Substitutions in a nanobody against a bacterial addiction module killer protein

The target was a bacterial addiction module killer protein: MDKRVEVIEALDVYGNSPYQEWFDSLDAVTAARVVVYVERVIQGNHSNVAPIGAGLSEIKMDFGPGHRVYFGTRGKNLMILLGGSGKNGQSKAIASAKRLWKEYMATAKVSRKSK

The starting nanobody, numbered sequentially along its chain, was: EVQLVESGGGLVQPGGSLTLSCAASGFLSGIDVMAWYRQAPGKKRELVAGIKRGNTTSYMDSVKGRFTISRDNAKNSVYLQMNSLRAEDTAVYYCAAVTRPDETWELYWGQGTLVTVSS

The two are predicted to dock like this:
């Protein structure tokens, strides 16, 4: 399989990316590690991926305080980043990710949106 | 589309220095994070250093005090100054960049540049 998986960030109703806000809080080394874990999932390595309900998943990262990235998918070629957290605040972050996913699916504003 | 091109690798004696460069070409700005990774023969690719848009830097413990990452935003380039090189630093060094055009996250890797520290 050689199709490129596109990775996008979902935006909330205010136009902000909860994933980006979390990502910006990380130091540079941690941020770079997060990106590599996301790339592993893109390449089909789901060994650190687990479901969180509502059709969504988390990437559990085996470094530091246990970072997690929350995402959904559209087909096999689109991954939608919904947020991230450490172990503290995980429940709130999951609830926020589920809400954002519902909004995202309702608007269908992903990169391949019509017109 | 962004293409990353590393340069500056080569053969160096232990205790020596090299400067690696990574230039992004084609696609402009919006780079949020740039990082250097390395992969020694038979080992997994490992992170070395990273730099964020605001020039905040971080380093893995194995290179702190010896390596310095910096960037030139006007040229979309990142540099890795490597001092006090050791045999264990022998690896192919890869540049990585994360861009955010229109809230689309894209990760790019360079093709790598070889650093050999002869013992």
């Amino acid at each position: 399989m050689d199709k490129r998986v596109e990775v996008i960030e979902a935006l909330d109703v205010y136009g902000n990316s909860p994933y980006q806000e979390w990502f910006d809080s990380l130091d540079a080394v941690t941020a770079a590690r997060v990106v590599v874990y996301v790339e592993r999932v893109i390449q089909g390595n789901h060994s650190n991926v687990a479901p969180i309900g509502a059709g969504l998943s988390e990437i559990k990262m085996d470094f530091g305080p246990g970072h997690r990235v929350y995402f959904g998918t559209r087909g096999k070629n689109l991954m939608i980043l919904l947020g991230g957290s450490g172990k503290n605040g995980q429940s709130k972050a999951i609830a926020s990710a589920k809400r954002l996913w519902k909004e995202y699916m309702a608007t269908a504003k992903v990169s391949r949106k019509s017109k | 589309e962004v293409q990353l091109v590393e340069s500056g690798g080569g053969l160096v004696q232990p205790g020596g220095s090299l400067t690696l460069s990574c230039a992004a070409s084609g696609f402009l700005s919006g780079i949020d994070v740039m990082a250097w990774y390395r992969q020694a023969p038979g080992k997994k690719r490992e992170l070395v250093a990273g730099i964020k848009r605001g020039n905040t830097t971080s380093y893995m413990d194995s290179v702190k005090g010896r390596f310095t990452i910096s960037r030139d935003n006007a040229k979309n380039s990142v540099y890795l100054q490597m001092n006090s090189l050791r045999a264990e630093d022998t690896a192919v060094y890869y540049c990585a960049a994360v861009t955010r055009p229109d809230e689309t996250w894209e990760l790019y890797w360079g093709q790598g540049t070889l650093v050999t520290v002869s013992s």

All structures and binding effects here were inferred by computation rather than measured.

The binder bearing p.Ser58Met/p.Glu103Phe/p.Trp105Tyr was predicted to stick less well than the starting design, which remained the incumbent. Binder Ser58 had hydrogen-bonded to the backbone of target Ala28, while Glu103 and Trp105 in CDR3 had paired backbone to backbone with target Glu9 and Val7. The mutant could not be placed reliably, so its contacts were unknown.

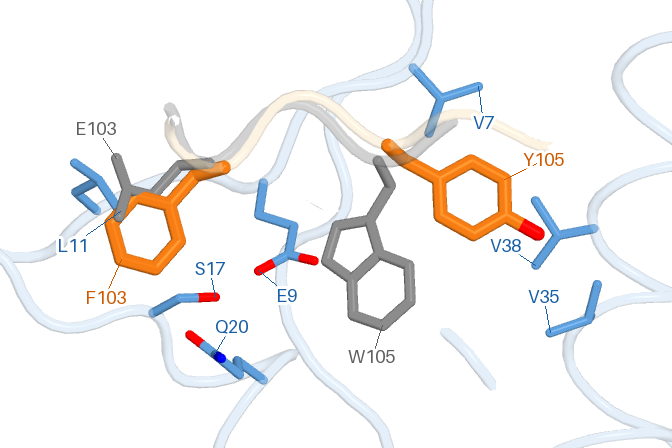
Binder p.Trp105Tyr/p.Glu103Phe, with old side chains in gray and new ones in orange, near target Val7, Glu9 and Leu11 in blue. Dashes in these pictures mark polar contacts in a single prediction; only those that persist from model to model count as bonds in the text.

The combination p.Lys52Arg/p.Thr104Phe/p.Leu107Met destabilized the modeled complex. Binder Lys52 had hydrogen-bonded to the target backbone at Asp24 and Leu26, Thr104 had only grazed the target strand, and Leu107 had rested against target Val35 and Glu39. No dependable pose emerged, and no single substitution could be blamed.

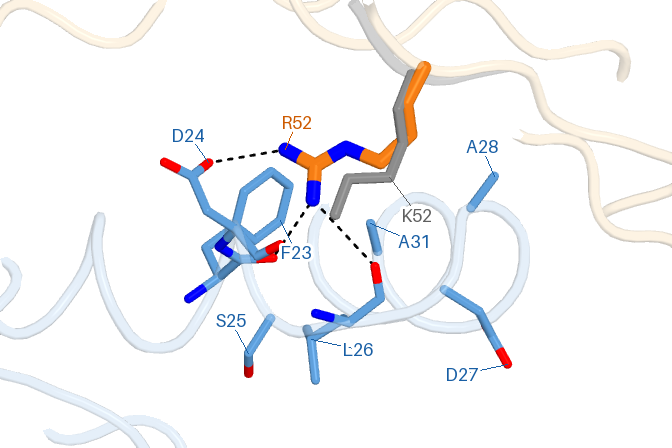
Binder p.Lys52Arg beside target Phe23, Asp24 and Leu26.

Introducing p.Lys52Met/p.Arg100Tyr/p.Trp105Val was predicted to disfavor binding. Binder Arg100 had formed a salt bridge with target Glu9 and a hydrogen bond with target Gln20. The new arrangement was uncertain, but tyrosine lacks that charge and methionine cannot donate lysine's hydrogen bonds, so lost polar contacts may have contributed.

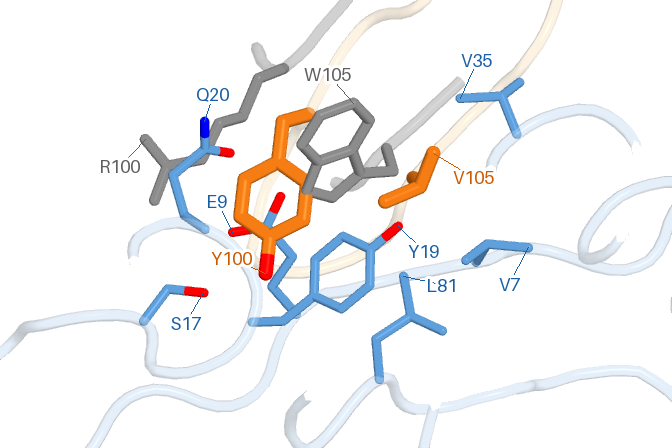
Binder p.Trp105Val/p.Arg100Tyr overlaid on the incumbent's pose, near target Val7, Glu9 and Gln20.

Modeling suggested that p.Ile51Phe/p.Lys52Tyr/p.Ser58Tyr loosened binding. All three original CDR2 residues had lain near target Ala28, with Ile51 making only marginal contact. Aromatic rings may have crowded this close approach to the target backbone, although there was no trustworthy pose to confirm it.

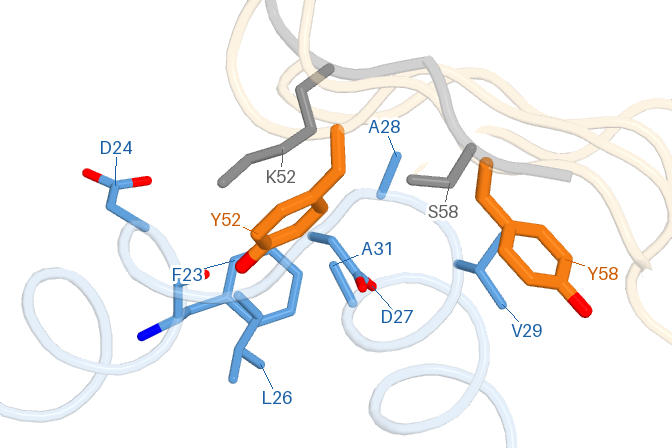
Binder p.Lys52Tyr/p.Ser58Tyr overlaid on the incumbent's pose, near target Asp24, Ala28 and Val29.

The binder bearing p.Lys52Arg/p.Val98Tyr/p.Leu107Ile was predicted to stick far better and became the incumbent. Arg52 formed a salt bridge with target Asp24, hydrogen-bonded to the target backbone at Phe23 and Leu26, and lay against target Phe23, Ala28 and Ala31. In CDR3, Tyr98 kept valine's contact with target Val35 and also reached Phe23, while Ile107 touched the same residues as leucine. In CDR1, Val33 gained contact with target Ala32, and Asp32 gained a hydrogen bond to target Gln20, though near the like charge of target Asp24. Arginine's broad hydrogen-bonding group and tyrosine's larger surface plausibly suited this patch, but their contributions were not separated.

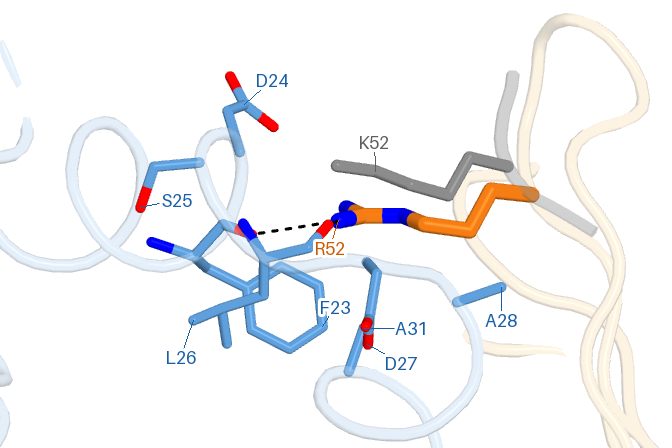
Binder p.Lys52Arg among target Phe23, Asp24, Leu26, Ala28 and Ala31.

On that background, p.Asp32Ala greatly destabilized the computed complex and left no reliable pose. Alanine removed the charge near target Asp24, but also the group that bonded to target Gln20 and much of the side chain that touched target Phe23. Those contacts apparently outweighed any repulsion.

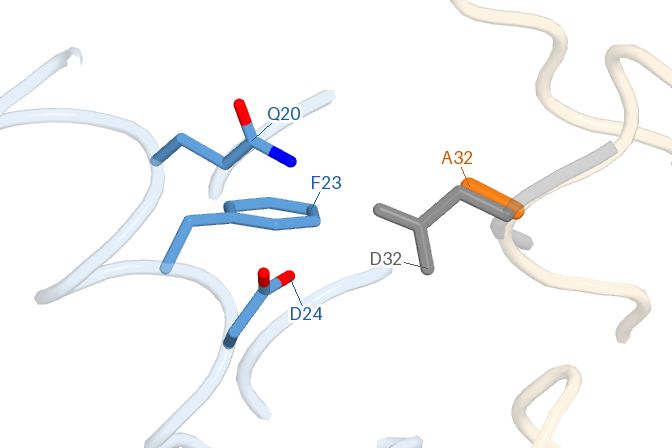
Binder p.Asp32Ala near target Gln20, Phe23 and Asp24.

At the same CDR1 position, p.Asp32Asn was predicted to disfavor binding, though less severely. Asn32 still touched target Phe23 but lost the bond to target Gln20, and binder Ile107 lost contact with target Glu39. Keeping aspartate's shape without its charge seemed insufficient.

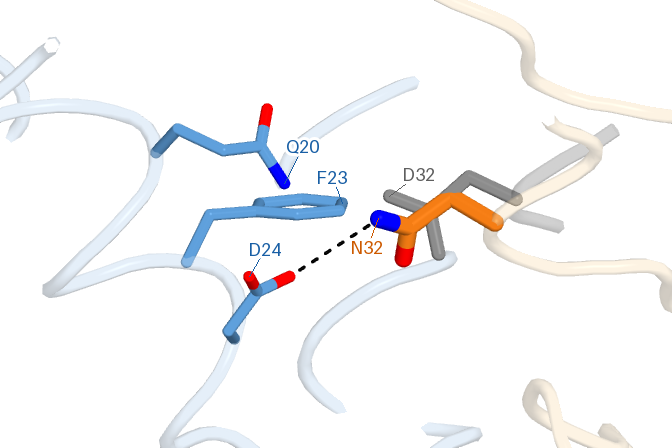
Binder p.Asp32Asn beside target Gln20, Phe23 and Asp24.

The modeled complex suggested that p.Ile107Met tightened binding greatly, and this mutant became the incumbent. Like isoleucine, Met107 lay against target Val35 and Glu39, while binder Trp105 lost a contact with target Leu81. These contacts did not explain the gain, although a flexible, unbranched side chain may have fitted the helix better. Arg52 and Met107 had earlier appeared in a losing mutant, with Phe104 and without Tyr98, so a combination's failure did not rule out its parts.

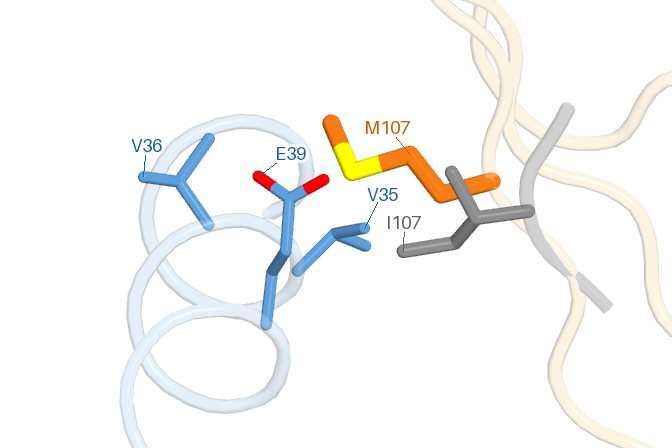
Binder p.Ile107Met beside target Val35, Val36 and Glu39.

The binder bearing p.Glu103Gln was expected to stick about as well as the incumbent, which was retained. Gln103 preserved the backbone hydrogen bond with target Glu9 and the packing against target Glu9 and Leu11, suggesting that charge mattered little here.

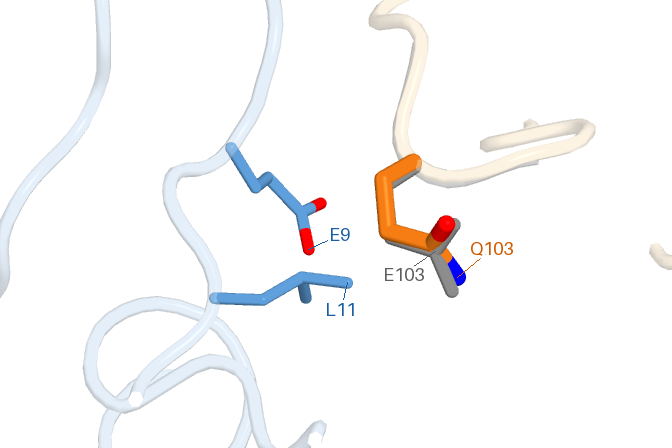
Binder p.Glu103Gln beside target Glu9 and Leu11.

The charge reversal p.Arg100Glu strongly destabilized the predicted complex. Arginine had linked CDR3 to target Glu9 and Gln20. No convincing pose was found for the mutant, but an acid facing target Glu9 would probably have turned attraction into repulsion.

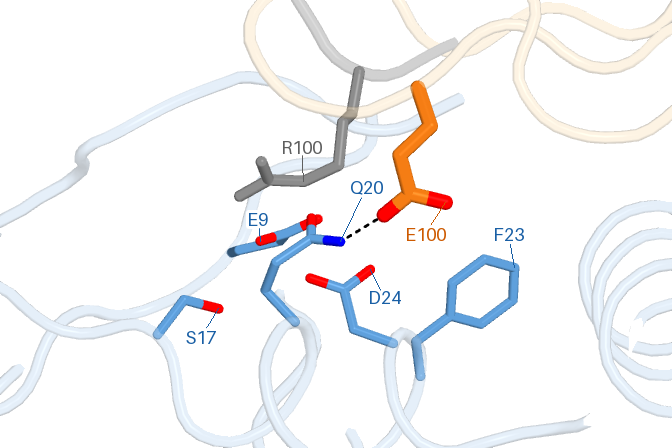
Binder p.Arg100Glu near target Glu9 and Gln20.

Together, p.Ser58Phe/p.Tyr98Arg/p.Arg100Lys were computed to disfavor binding heavily. They replaced a small serine bonded to the target backbone at Ala28 and Val29, put a charge where tyrosine had covered hydrophobic target Phe23 and Val35, and shortened the partner of target Glu9. Any of these could have hurt, and the mutant's placement remained unresolved.

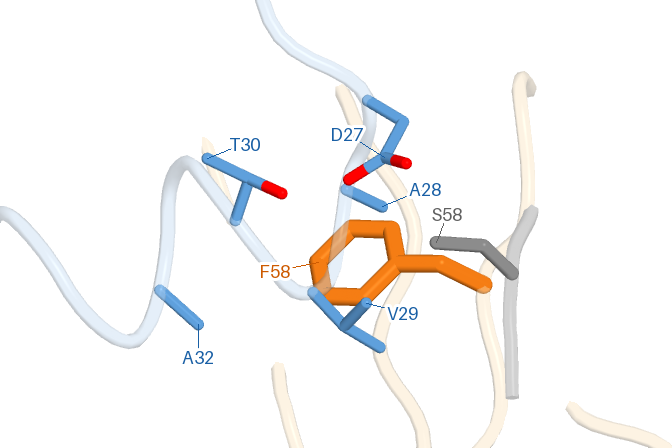
Binder p.Ser58Phe overlaid on the incumbent's pose, near target Ala28 and Val29.

The model suggested that p.Trp105Arg loosened binding greatly. Tryptophan had nestled against target Val7, Val35, Val38, Glu39 and Ile42, spanning strand and helix. Arg105 kept the backbone bond to target Val7 and gained a salt bridge with target Glu9, but gave up the helix contacts. Binder Trp109 also lost target Val36 and Glu39, while binder Asp32 picked up target Phe23. The added salt bridge apparently could not repay the lost hydrophobic packing.

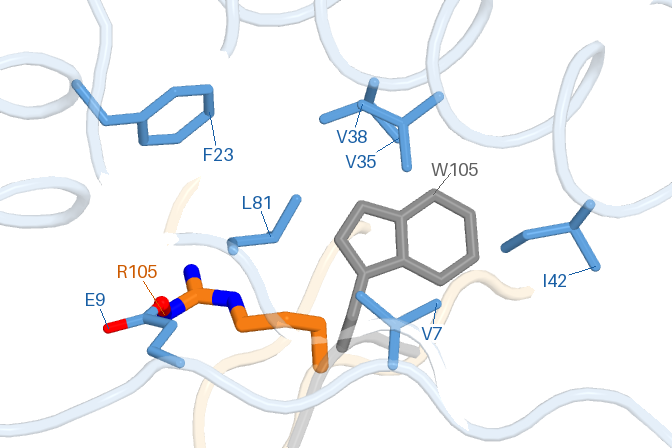
Binder p.Trp105Arg among target Val7, Glu9, Val35, Val38 and Ile42.

The binder bearing p.Asp32Asn/p.Gly50Tyr/p.Arg100Val was predicted to stick far worse, with no clear binding geometry. Both partners of target Gln20 were replaced, and valine could not form a salt bridge with target Glu9. Binder Gly50 had only skimmed target Ala28 and Val29, and whether a ring could fit there remained unknown.

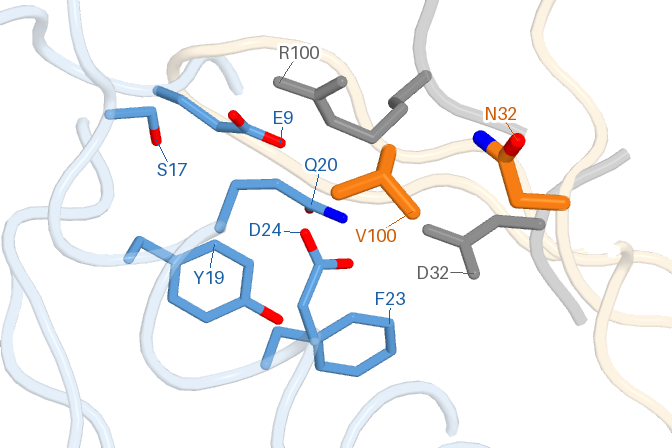
Binder p.Arg100Val/p.Asp32Asn overlaid on the incumbent's pose, near target Glu9, Gln20 and Asp24.

The combination p.Val33Leu/p.Arg100Tyr/p.Glu103Asn greatly destabilized the modeled complex. Leu33 traded target Phe23 for Ala28 and Ala31. Tyr100 and Asn103 each hydrogen-bonded to the backbone of target Glu9, but the salt bridge and backbone pairing there disappeared, as did the bonds to target Gln20. Binder Arg52 and Trp105 also lost some packing, so the disruption seemed to spread beyond the substituted sites.

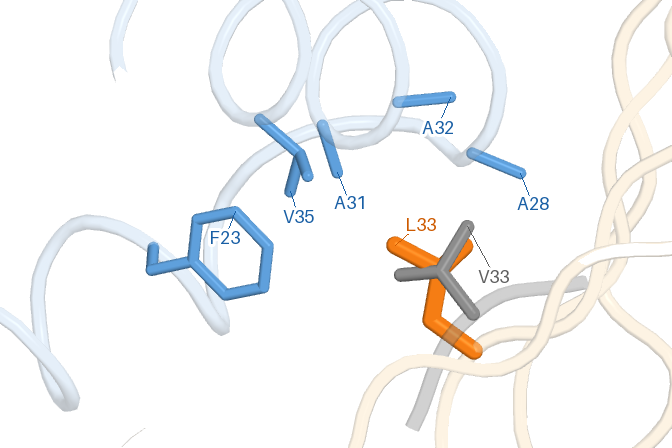
Binder p.Val33Leu near target Phe23, Ala28, Ala31 and Ala32.

Within CDR3, p.Arg100Gln was predicted to disfavor binding strongly. Gln100 still hydrogen-bonded to target Gln20 but made no salt bridge with target Glu9. Binder Asp32 lost its bond to target Gln20, Ser58 touched target Ala28 without bonding to it, and Met60 left target Val29. Alongside the glutamate result, this pointed to the salt bridge as an anchor.

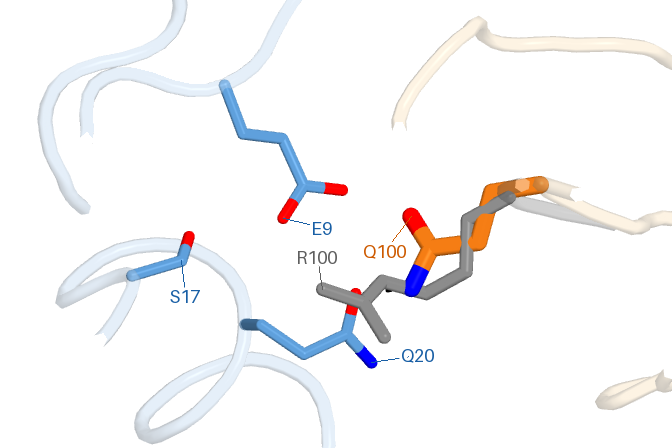
Binder p.Arg100Gln near target Glu9, Ser17 and Gln20.

Modeling suggested that p.Asp32Ser/p.Arg100Tyr/p.Trp105Phe loosened binding greatly. The mutant had no well-defined pose, but it altered the partners of target Gln20 and Glu9 and shrank the ring between target Val7 and the helix, possibly weakening several attachments at once.

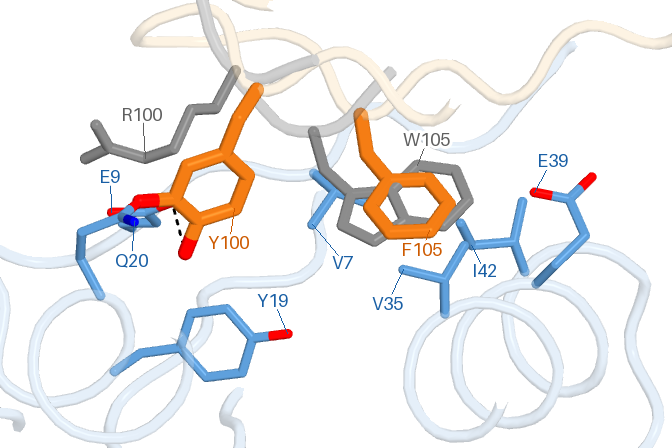
Binder p.Trp105Phe/p.Arg100Tyr near target Val7, Glu9, Gln20 and Val35.

The binder bearing p.Arg100Tyr/p.Thr104His/p.Trp105Tyr was expected to stick far worse and could not be positioned with confidence. Binder Thr104 had hardly engaged the target, so losing arginine's charge and tryptophan's broad surface was the likelier cause, though histidine could not be cleared.

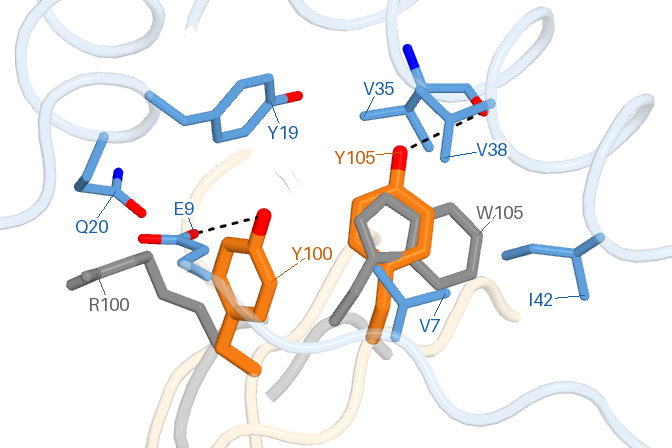
Binder p.Trp105Tyr/p.Arg100Tyr near target Val7, Glu9, Gln20 and Val38.

The best design overall carried p.Lys52Arg/p.Val98Tyr/p.Leu107Met and had a confidently modeled interface, with far better predicted binding than the start. Its sequence was: EVQLVESGGGLVQPGGSLTLSCAASGFLSGIDVMAWYRQAPGKKRELVAGIRRGNTTSYMDSVKGRFTISRDNAKNSVYLQMNSLRAEDTAVYYCAAYTRPDETWEMYWGQGTLVTVSS

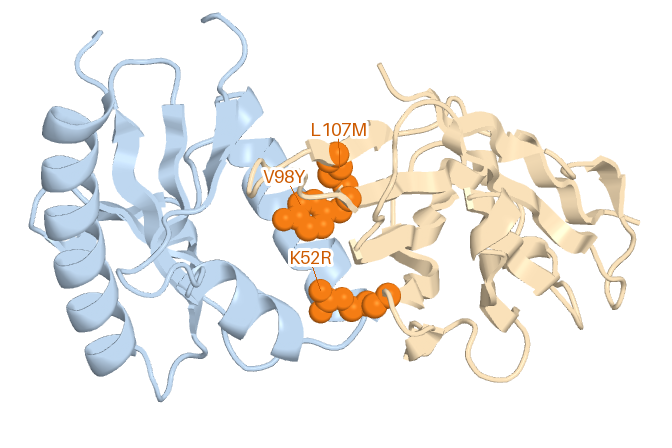
The whole final complex, with the target pale blue, the binder pale orange and side chains differing from the start as orange spheres.

The predictions favored a binder that combined polar anchors with broad hydrophobic packing. On the polar side, that meant arginines at binder positions 100 and 52 facing target Glu9 and Asp24, and aspartate at 32 bonding to target Gln20. For packing, they favored tryptophan at 105 between the target's strand and helix, methionine over isoleucine at 107, and tyrosine at 98 across target Phe23 and Val35, although Arg52 and Tyr98 won only as part of a group. Binder position 103 paired through its backbone and accepted glutamate or glutamine. Framework Tyr37, Leu47, Met60 and Trp109 also lined the target helix but were never varied.

The changes to avoid, by these predictions, were replacing binder Arg100, neutralizing Asp32 merely because another acid lay nearby, and trading Trp105's packing for a salt bridge. Bulky replacements for binder Ser58 and smaller rings at 105 also looked unfavorable, but were tested only in combinations.